The target is a KTSC domain-containing protein from unclassified Acidobacteriota, and this sequence may be just one domain of it: MNLPIQYEGFVISGASRVYNFVVPDIHQGIRQFSVNIPSESFRSTHLKFQDGPAISYERVKQELTGELPAHAQLQIGDQDIAEYLERHYPRKHR

The site takes in its N-terminal tail, neighbouring strands and loops, and the edge of a helix. The binder is a nanobody, numbered sequentially along its chain rather than by an antibody convention. It starts as: DVQLVESGGGLVQPGGSLRLSCAASESISSVKFMAWYRQGPGEQRELVAVIALNGDAAYADSVKGRFTISRDNAKNMVYLLMSNLRPEDTAVYYCNRYNSEPWGQGTQVTVSS

Here is the predicted structure of the unmutated complex.
């Protein structure tokens, strides 16, 4: 069974935006995930602030499809952004 | 005194539909995950569907595409819309907070020709 992912909002922590999620867990009831996106990523790429929750949700979903144990603190890097933008924003040139 | 009351079960033909209801005596607007379970004759209770506060939902493979869980937090209600029912869906259906006790009485669903 796939697991539902509940978005809990974000906070600004230093030079990053941290997106929070919770997921059901058989052993502990609820597991928490935090997804860190450096603020610079929103300036240096085409990633918009409004994309933050969606790219973060996809990262949590990706983590949940991997083998256990899953990491609860996750990062969004350049490759994650590139793959997200390719799927969600067709390239206008190149 | 009843925390969760399931209803809407009954006898239905194969291919039919039912909507189960779950009335909570307390607010569910802060309950992150609500779920439906079922227990068939001689079987263990199994998770059927689970829904988050934001409406994100997940289903057992055996019911995916046929069942839909929903929640109305303002009315303290959780629903399970069952369609294209099969004899193997015959069970007592229970509503609860995910991975929680105690259990209500459940509602019987019987799918028979």
């Amino acid at each position: 069974m796939n697991l539902p992912i509940q978005y809990e909002g974000f906070v600004i922590s230093g030079a990053s935006r941290v997106y929070n999620f919770v997921v059901p867990d058989i052993h502990q009831g609820i597991r928490q995930f935090s997804v860190n996106i450096p603020s610079e990523s929103f300036r240096s790429t085409h990633l918009k602030f409004q994309d933050g929750p969606a790219i973060s949700y996809e990262r949590v979903k990706q983590e949940l499809t991997g083998e256990l144990p899953a990491h609860a603190q996750l990062q969004i890097g350049d490759q994650d952004i590139a793959e997200y933008l390719e799927r969600h924003y067709p390239r206008k040139h190149r | 005194d009843v925390q969760l009351v399931e209803s809407g079960g009954g006898l239905v033909q194969p291919g039919g539909s039912l909507r189960l209801s779950c009335a909570a005596s307390e607010s569910i607007s802060s309950v992150k995950f609500m779920a439906w379970y079922r227990q068939g004759p001689g079987e263990q209770r199994e998770l059927v569907a689970v829904i988050a506060l934001n409406g994100d939902a997940a289903y057992a493979d055996s019911v995916k595409g046929r069942f839909t869980i929903s929640r109305d937090n303002a009315k303290n209600m959780v629903y399970l819309l069952m369609s294209n029912l099969r004899p193997e869906d015959t069970a007592v259906y229970y509503c609860n907070r995910y991975n929680s006790e105690p259990w209500g009485q459940g509602t019987q669903v019987t799918v028979s020709s």

Nothing here is measured; every structure and effect is a computed prediction. Each variant is built on and compared with the incumbent, the best design so far. Changes always refer to binder residues.

What does D56Y/N99R do to affinity?

Result: Predicted affinity falls sharply. D56 in CDR2 rests against target P4 and hydrogen-bonds to the backbone of target I5, while N99 in CDR3 bonds to the backbone of target I26. Bulkier side chains may disrupt these short links, but the variant has no reliable pose to show which suffers.

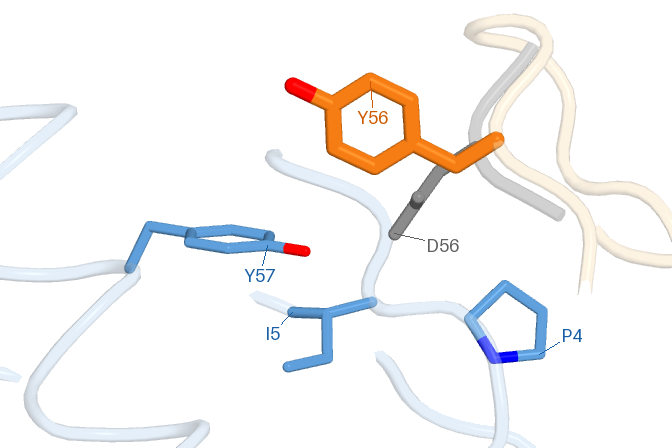
D56Y beside target P4, I5 and Y57, with the old side chain gray, the new one orange and target residues blue. Throughout, dashed lines are the polar contacts of just the one model drawn; a bond that most other predictions lack is treated as absent in the text.

How should A58V/Y59R rank against the incumbent?

Result: Far below it in predicted binding. In CDR2, A58 packs against target L3, and Y59 grazes target M1. Branching or added charge might sit poorly against this largely nonpolar tail, though the variant's placement is too uncertain to tell.

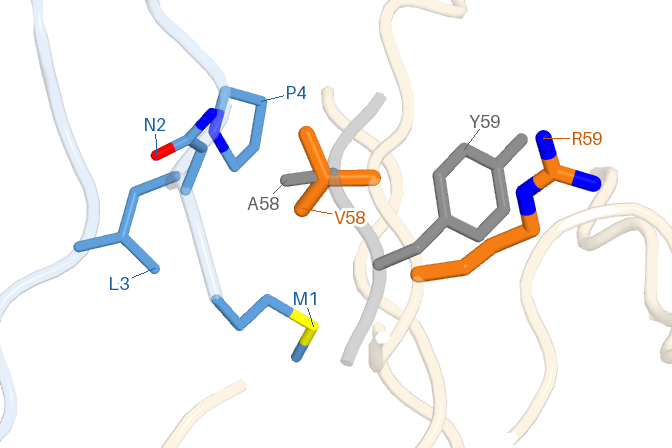
A58V/Y59R beside target M1, N2, L3 and P4.

True or false: L53F/Y59R favors binding?

Result: False; it is predicted to disfavor binding. L53 in CDR2 bonds to target Q6 through its backbone, so phenylalanine has no evident contact to improve on. No dependable pose emerges. Y59R appears in both this variant and the previous one, which makes it suspect without isolating it.

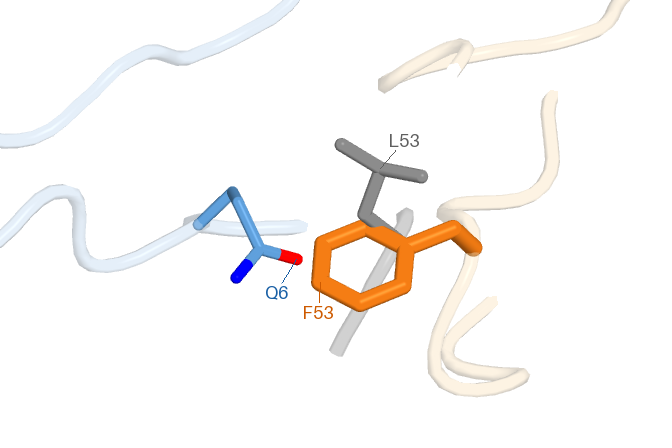
L53F beside target Q6.

How does binding shift, if at all, with K32S?

Result: It is expected to shift downward. K32 in CDR1 forms a salt bridge with target E8 and lies against target I30. Serine is too short and lacks the charge to do the same, which probably explains the loss, although its own contacts are unresolved.

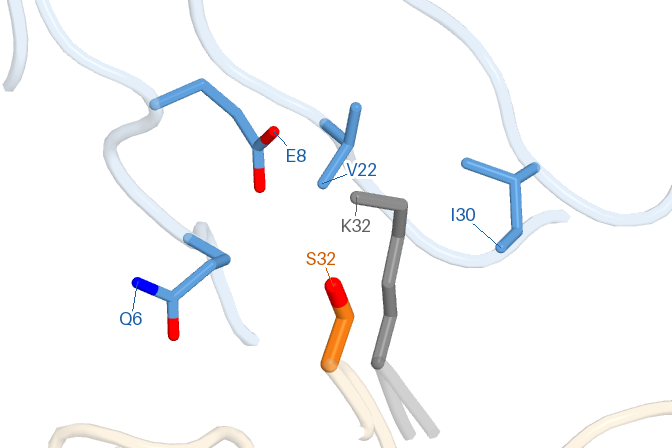
K32S beside target Q6, E8, V22 and I30.

Does S100G make the nanobody bind better?

Result: No, predicted binding stays about the same. Neither serine nor glycine at this CDR3 position holds a steady contact with the target, so the interface has little to lose or gain. The starting design remains the incumbent.

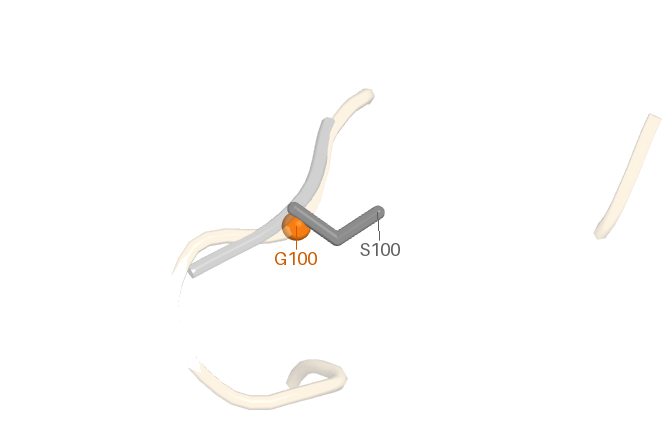
S100G, with no target residue near enough to be drawn.

What is the effect of Y98P on affinity?

Result: Computed affinity decreases. Y98 in CDR3 packs against target P24, a pairing that suits an aromatic ring. Proline removes that broad face and constrains the backbone; either could matter, and the variant cannot be placed with confidence.

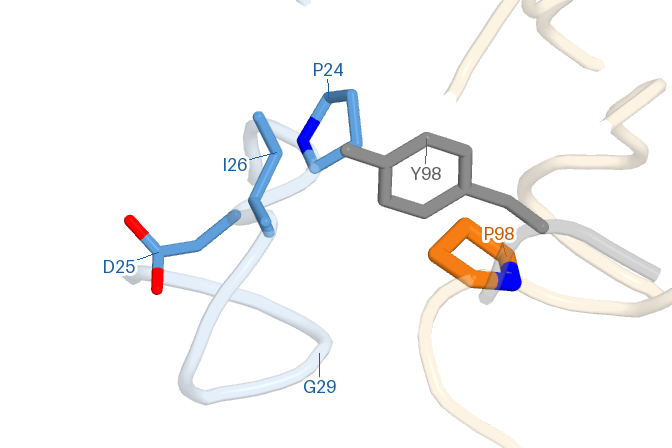
Y98P beside target P24, D25, I26 and G29.

Where does A52V/Y98F rank?

Result: Far below the incumbent in predicted binding. A52 in CDR2 sits against target Q6, where valine may be crowded, while F98 keeps the ring but loses the hydroxyl. With no trustworthy pose, the two effects cannot be separated.

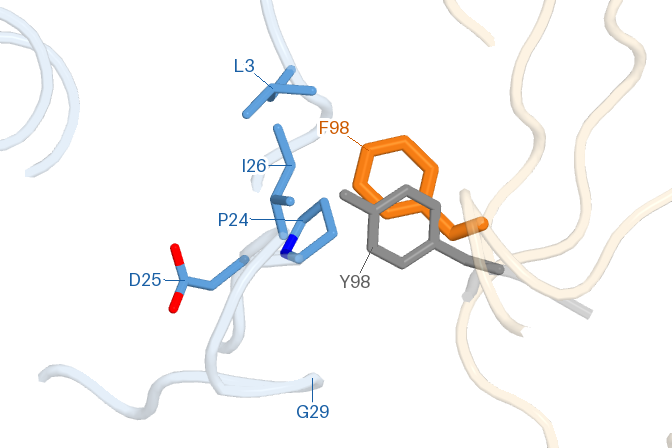
Y98F beside target L3, P24, D25, I26 and G29.

True or false: F33Q helps binding?

Result: False; the prediction is much weaker binding. F33 in CDR1 lies at the centre of the interface, against target P4, Q6, V22, V23, P24 and I30. Flexible, polar glutamine is presumably a poor filler for this mostly hydrophobic patch, and no convincing pose is found.

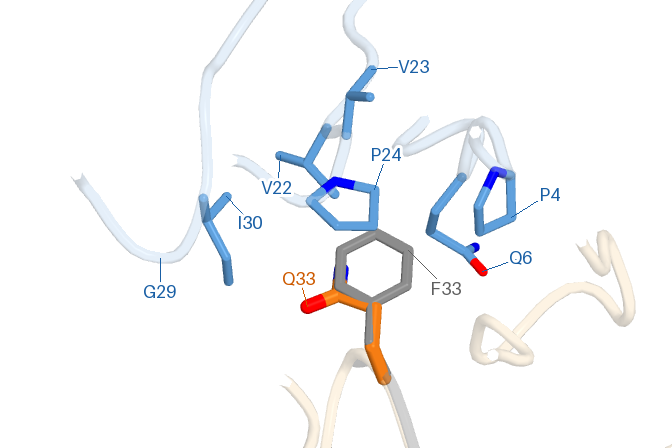
F33Q laid onto the earlier design's pose, among target P4, Q6, V22, V23, P24 and I30.

Which way, if any, does N54D move binding?

Result: Upward, in the prediction. At this CDR2 position, asparagine and aspartate both pack against target Q6 and bond to it through their backbone. The shape is nearly the same and a negative charge is added, but these contacts do not explain the gain. N54D is carried forward in the new incumbent.

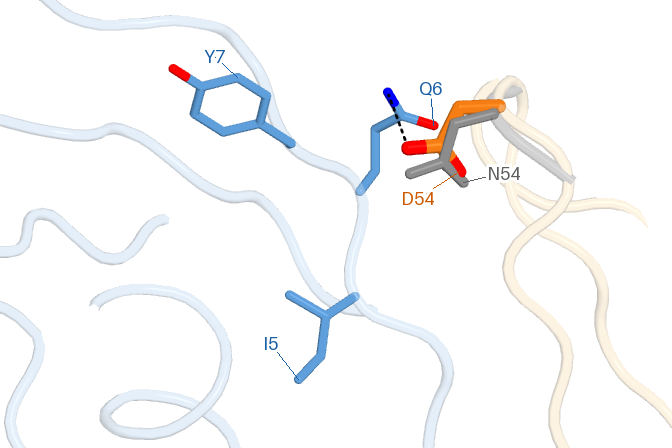
N54D beside target I5, Q6 and Y7.

Does K32Q/D56E improve binding?

Result: No, modelled binding is far worse. In the incumbent, D56 keeps its contacts with target P4 and I5 and also packs against and hydrogen-bonds to target Y57. Glutamate may overshoot these partners, while Q32 cannot form the salt bridge to target E8. Both are plausible causes, with no secure pose to decide between them.

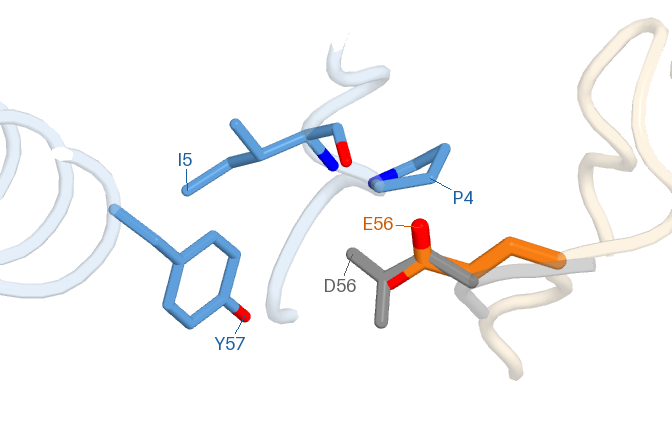
D56E beside target P4, I5 and Y57.

How does Y98S affect affinity?

Result: Predicted affinity drops steeply. The incumbent's Y98 covers target P24 and D25, and serine offers a hydroxyl without the ring. The new pose is uncertain, but together with Y98P this suggests that the ring's packing matters.

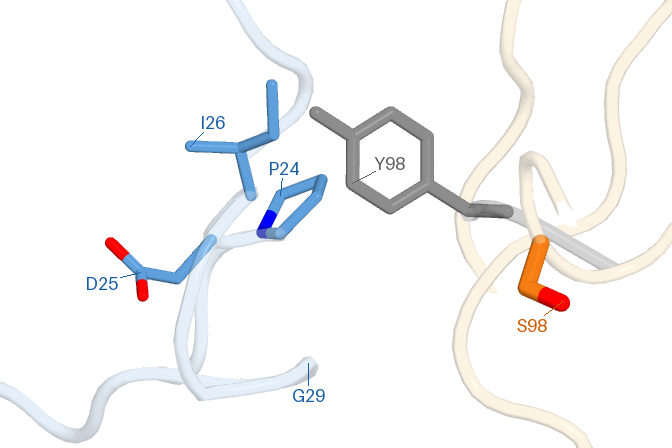
Y98S laid onto the earlier design's pose, beside target P24, D25, I26 and G29.

How should L53P/Y98L be ranked?

Result: Far below the incumbent in computed binding. Proline has no backbone NH and could disturb the bond from position 53 to target Q6. Leucine is hydrophobic but offers target P24 no flat face. The variant has no settled pose, and neither change can be singled out.

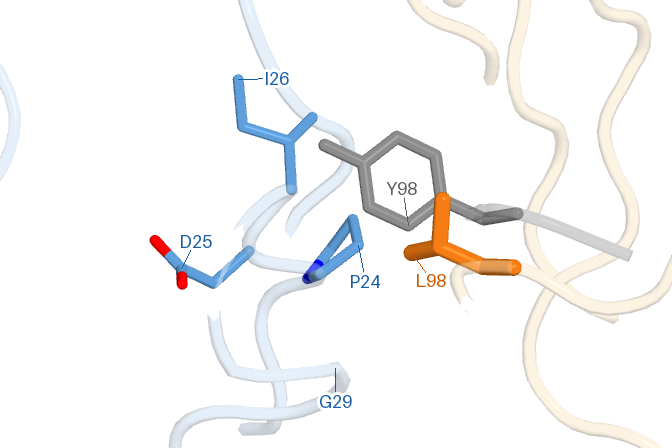
Y98L beside target P24, D25, I26 and G29.

True or false: N99R alone favors binding?

Result: False; predicted binding weakens. Arginine keeps the bond to the backbone of target I26, adds one to the backbone of target D25, and packs against I26. These extra contacts do not account for a loss. Confining a long, charged side chain may cost more than they return.

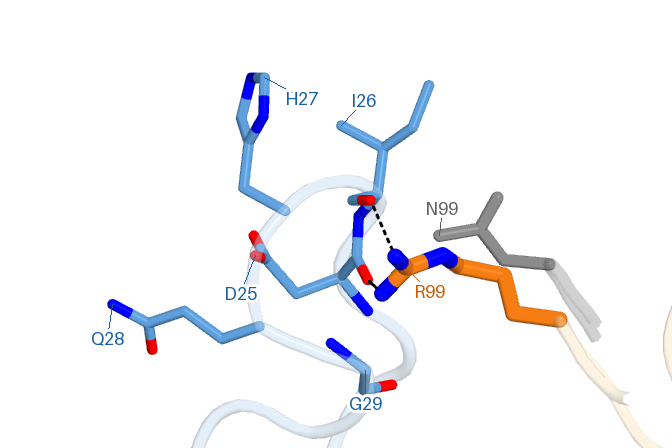
N99R beside target D25, I26, H27, Q28 and G29.

How does binding respond to D56S/Y98F?

Result: It is predicted to shift far downward. F98 still packs against target P24 and D25 and now reaches target I26, and binder K32 gains contact with target V22. S56, however, loses the hydrogen bonds to target I5 and Y57 and only brushes P4 and I5. That points toward position 56, though neither change is tested alone.

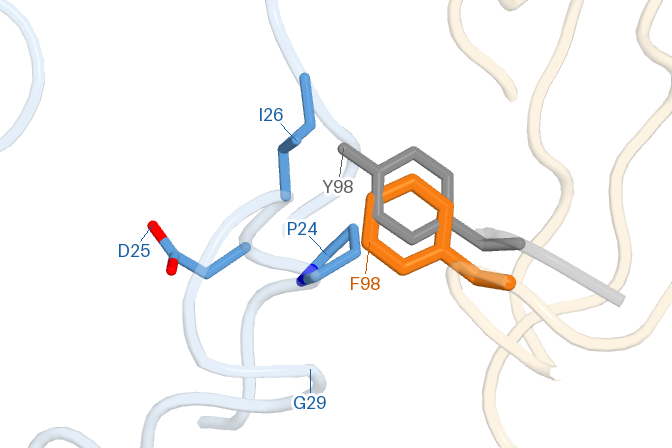
Y98F beside target P24, D25, I26 and G29.

Does V50P make the nanobody bind better?

Result: Yes, predicted binding goes up. V50 in CDR2 packs against target P4; proline keeps that contact and also touches target M1. Its compact, nonpolar ring may fit the tail more closely or steady the binder's backbone. V50P joins N54D in the incumbent.

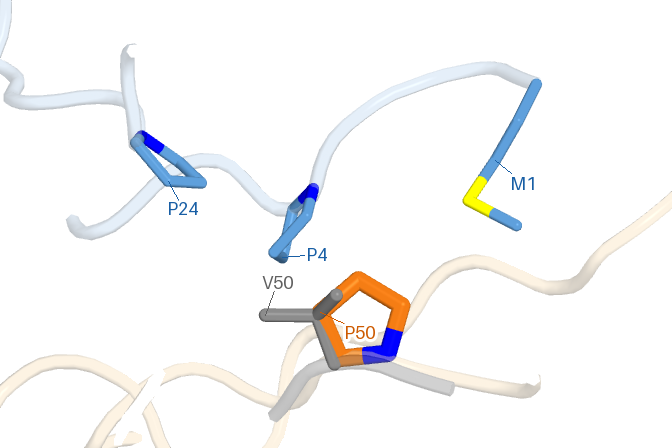
V50P beside target M1, P4 and P24.

What does I51A/N99R do to affinity?

Result: Modelled affinity decreases. Position 51 in CDR2 only skims target P4 with either side chain. R99 bonds to the backbone of target I26 and packs against that residue. The outcome resembles that of N99R alone, so arginine may be responsible, leaving the effect of I51A unknown.

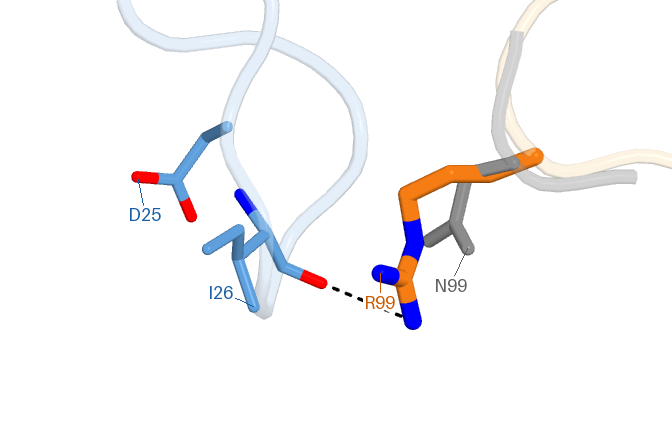
N99R beside target D25 and I26.

Where does A58G/N99Q stand against the incumbent?

Result: Above it in predicted binding. G58 gives up alanine's packing on target L3 and only lightly touches target N2, L3 and P4. Its neighbours gain: binder A57 and Y59 form backbone hydrogen bonds to target N2, and D56 packs against target P4. Losing the methyl group may let the tail lie closer. Q99 keeps the bond to the backbone of target I26 and adds packing there, without arginine's charge. The credit belongs to the pair, and both changes are kept.

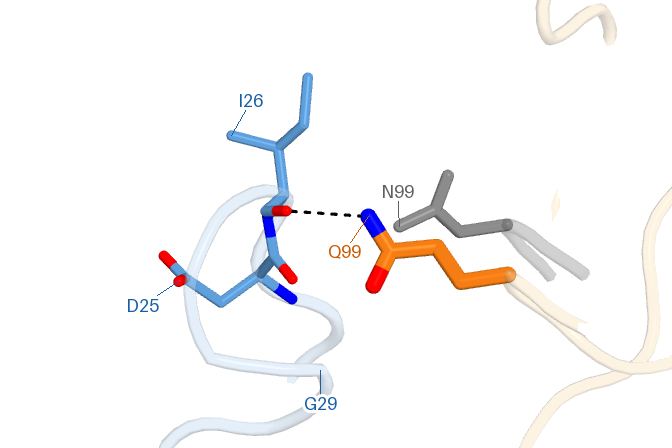
N99Q beside target D25, I26 and G29.

The best design overall carries V50P/N54D/A58G/N99Q. It ranks far above the start in predicted binding, with a moderately confident interface. Its sequence is: DVQLVESGGGLVQPGGSLRLSCAASESISSVKFMAWYRQGPGEQRELVAPIALDGDAGYADSVKGRFTISRDNAKNMVYLLMSNLRPEDTAVYYCNRYQSEPWGQGTQVTVSS

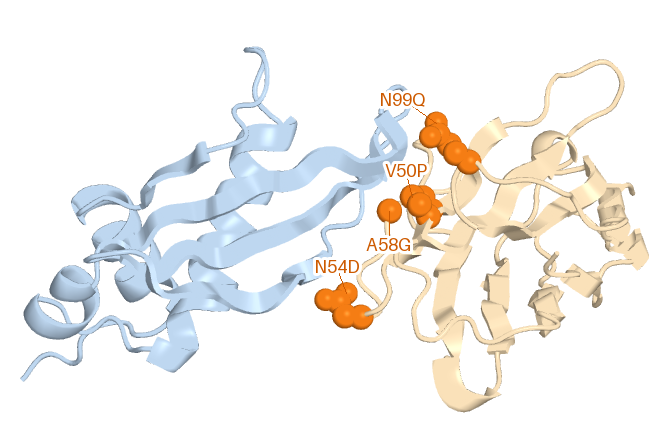
The whole final complex, with the target pale blue, the binder pale orange and side chains that differ from the start as orange spheres.

So what does this target want from a binder? The predictions favor aromatic rings at binder positions 33 and 98: F33 on the hydrophobic patch around target P4, V22 and P24, and Y98 over target P24 and D25. Around them, they favor K32 to pair with target E8, D54 beside target Q6, and D56 to bond with target I5 and Y57.

Along the target's tail, the predictions favor a compact P50 and, in combination with Q99, a glycine at 58. In that arrangement the binder's backbone at 57 and 59 bonds to target N2, while framework residues L47 and D61 meet target M1 and framework K64 meets N2. At 99, a neutral amide that reaches the backbone of target I26 is preferred.

The changes to avoid, on these predictions, are removing either aromatic ring, trading K32 for a short neutral residue, and placing arginine at 99 despite its added contacts. Replacing D56, enlarging 52 or 58, altering 53 and putting arginine at 59 also call for caution, although each fares poorly only in combinations that leave its own share uncertain.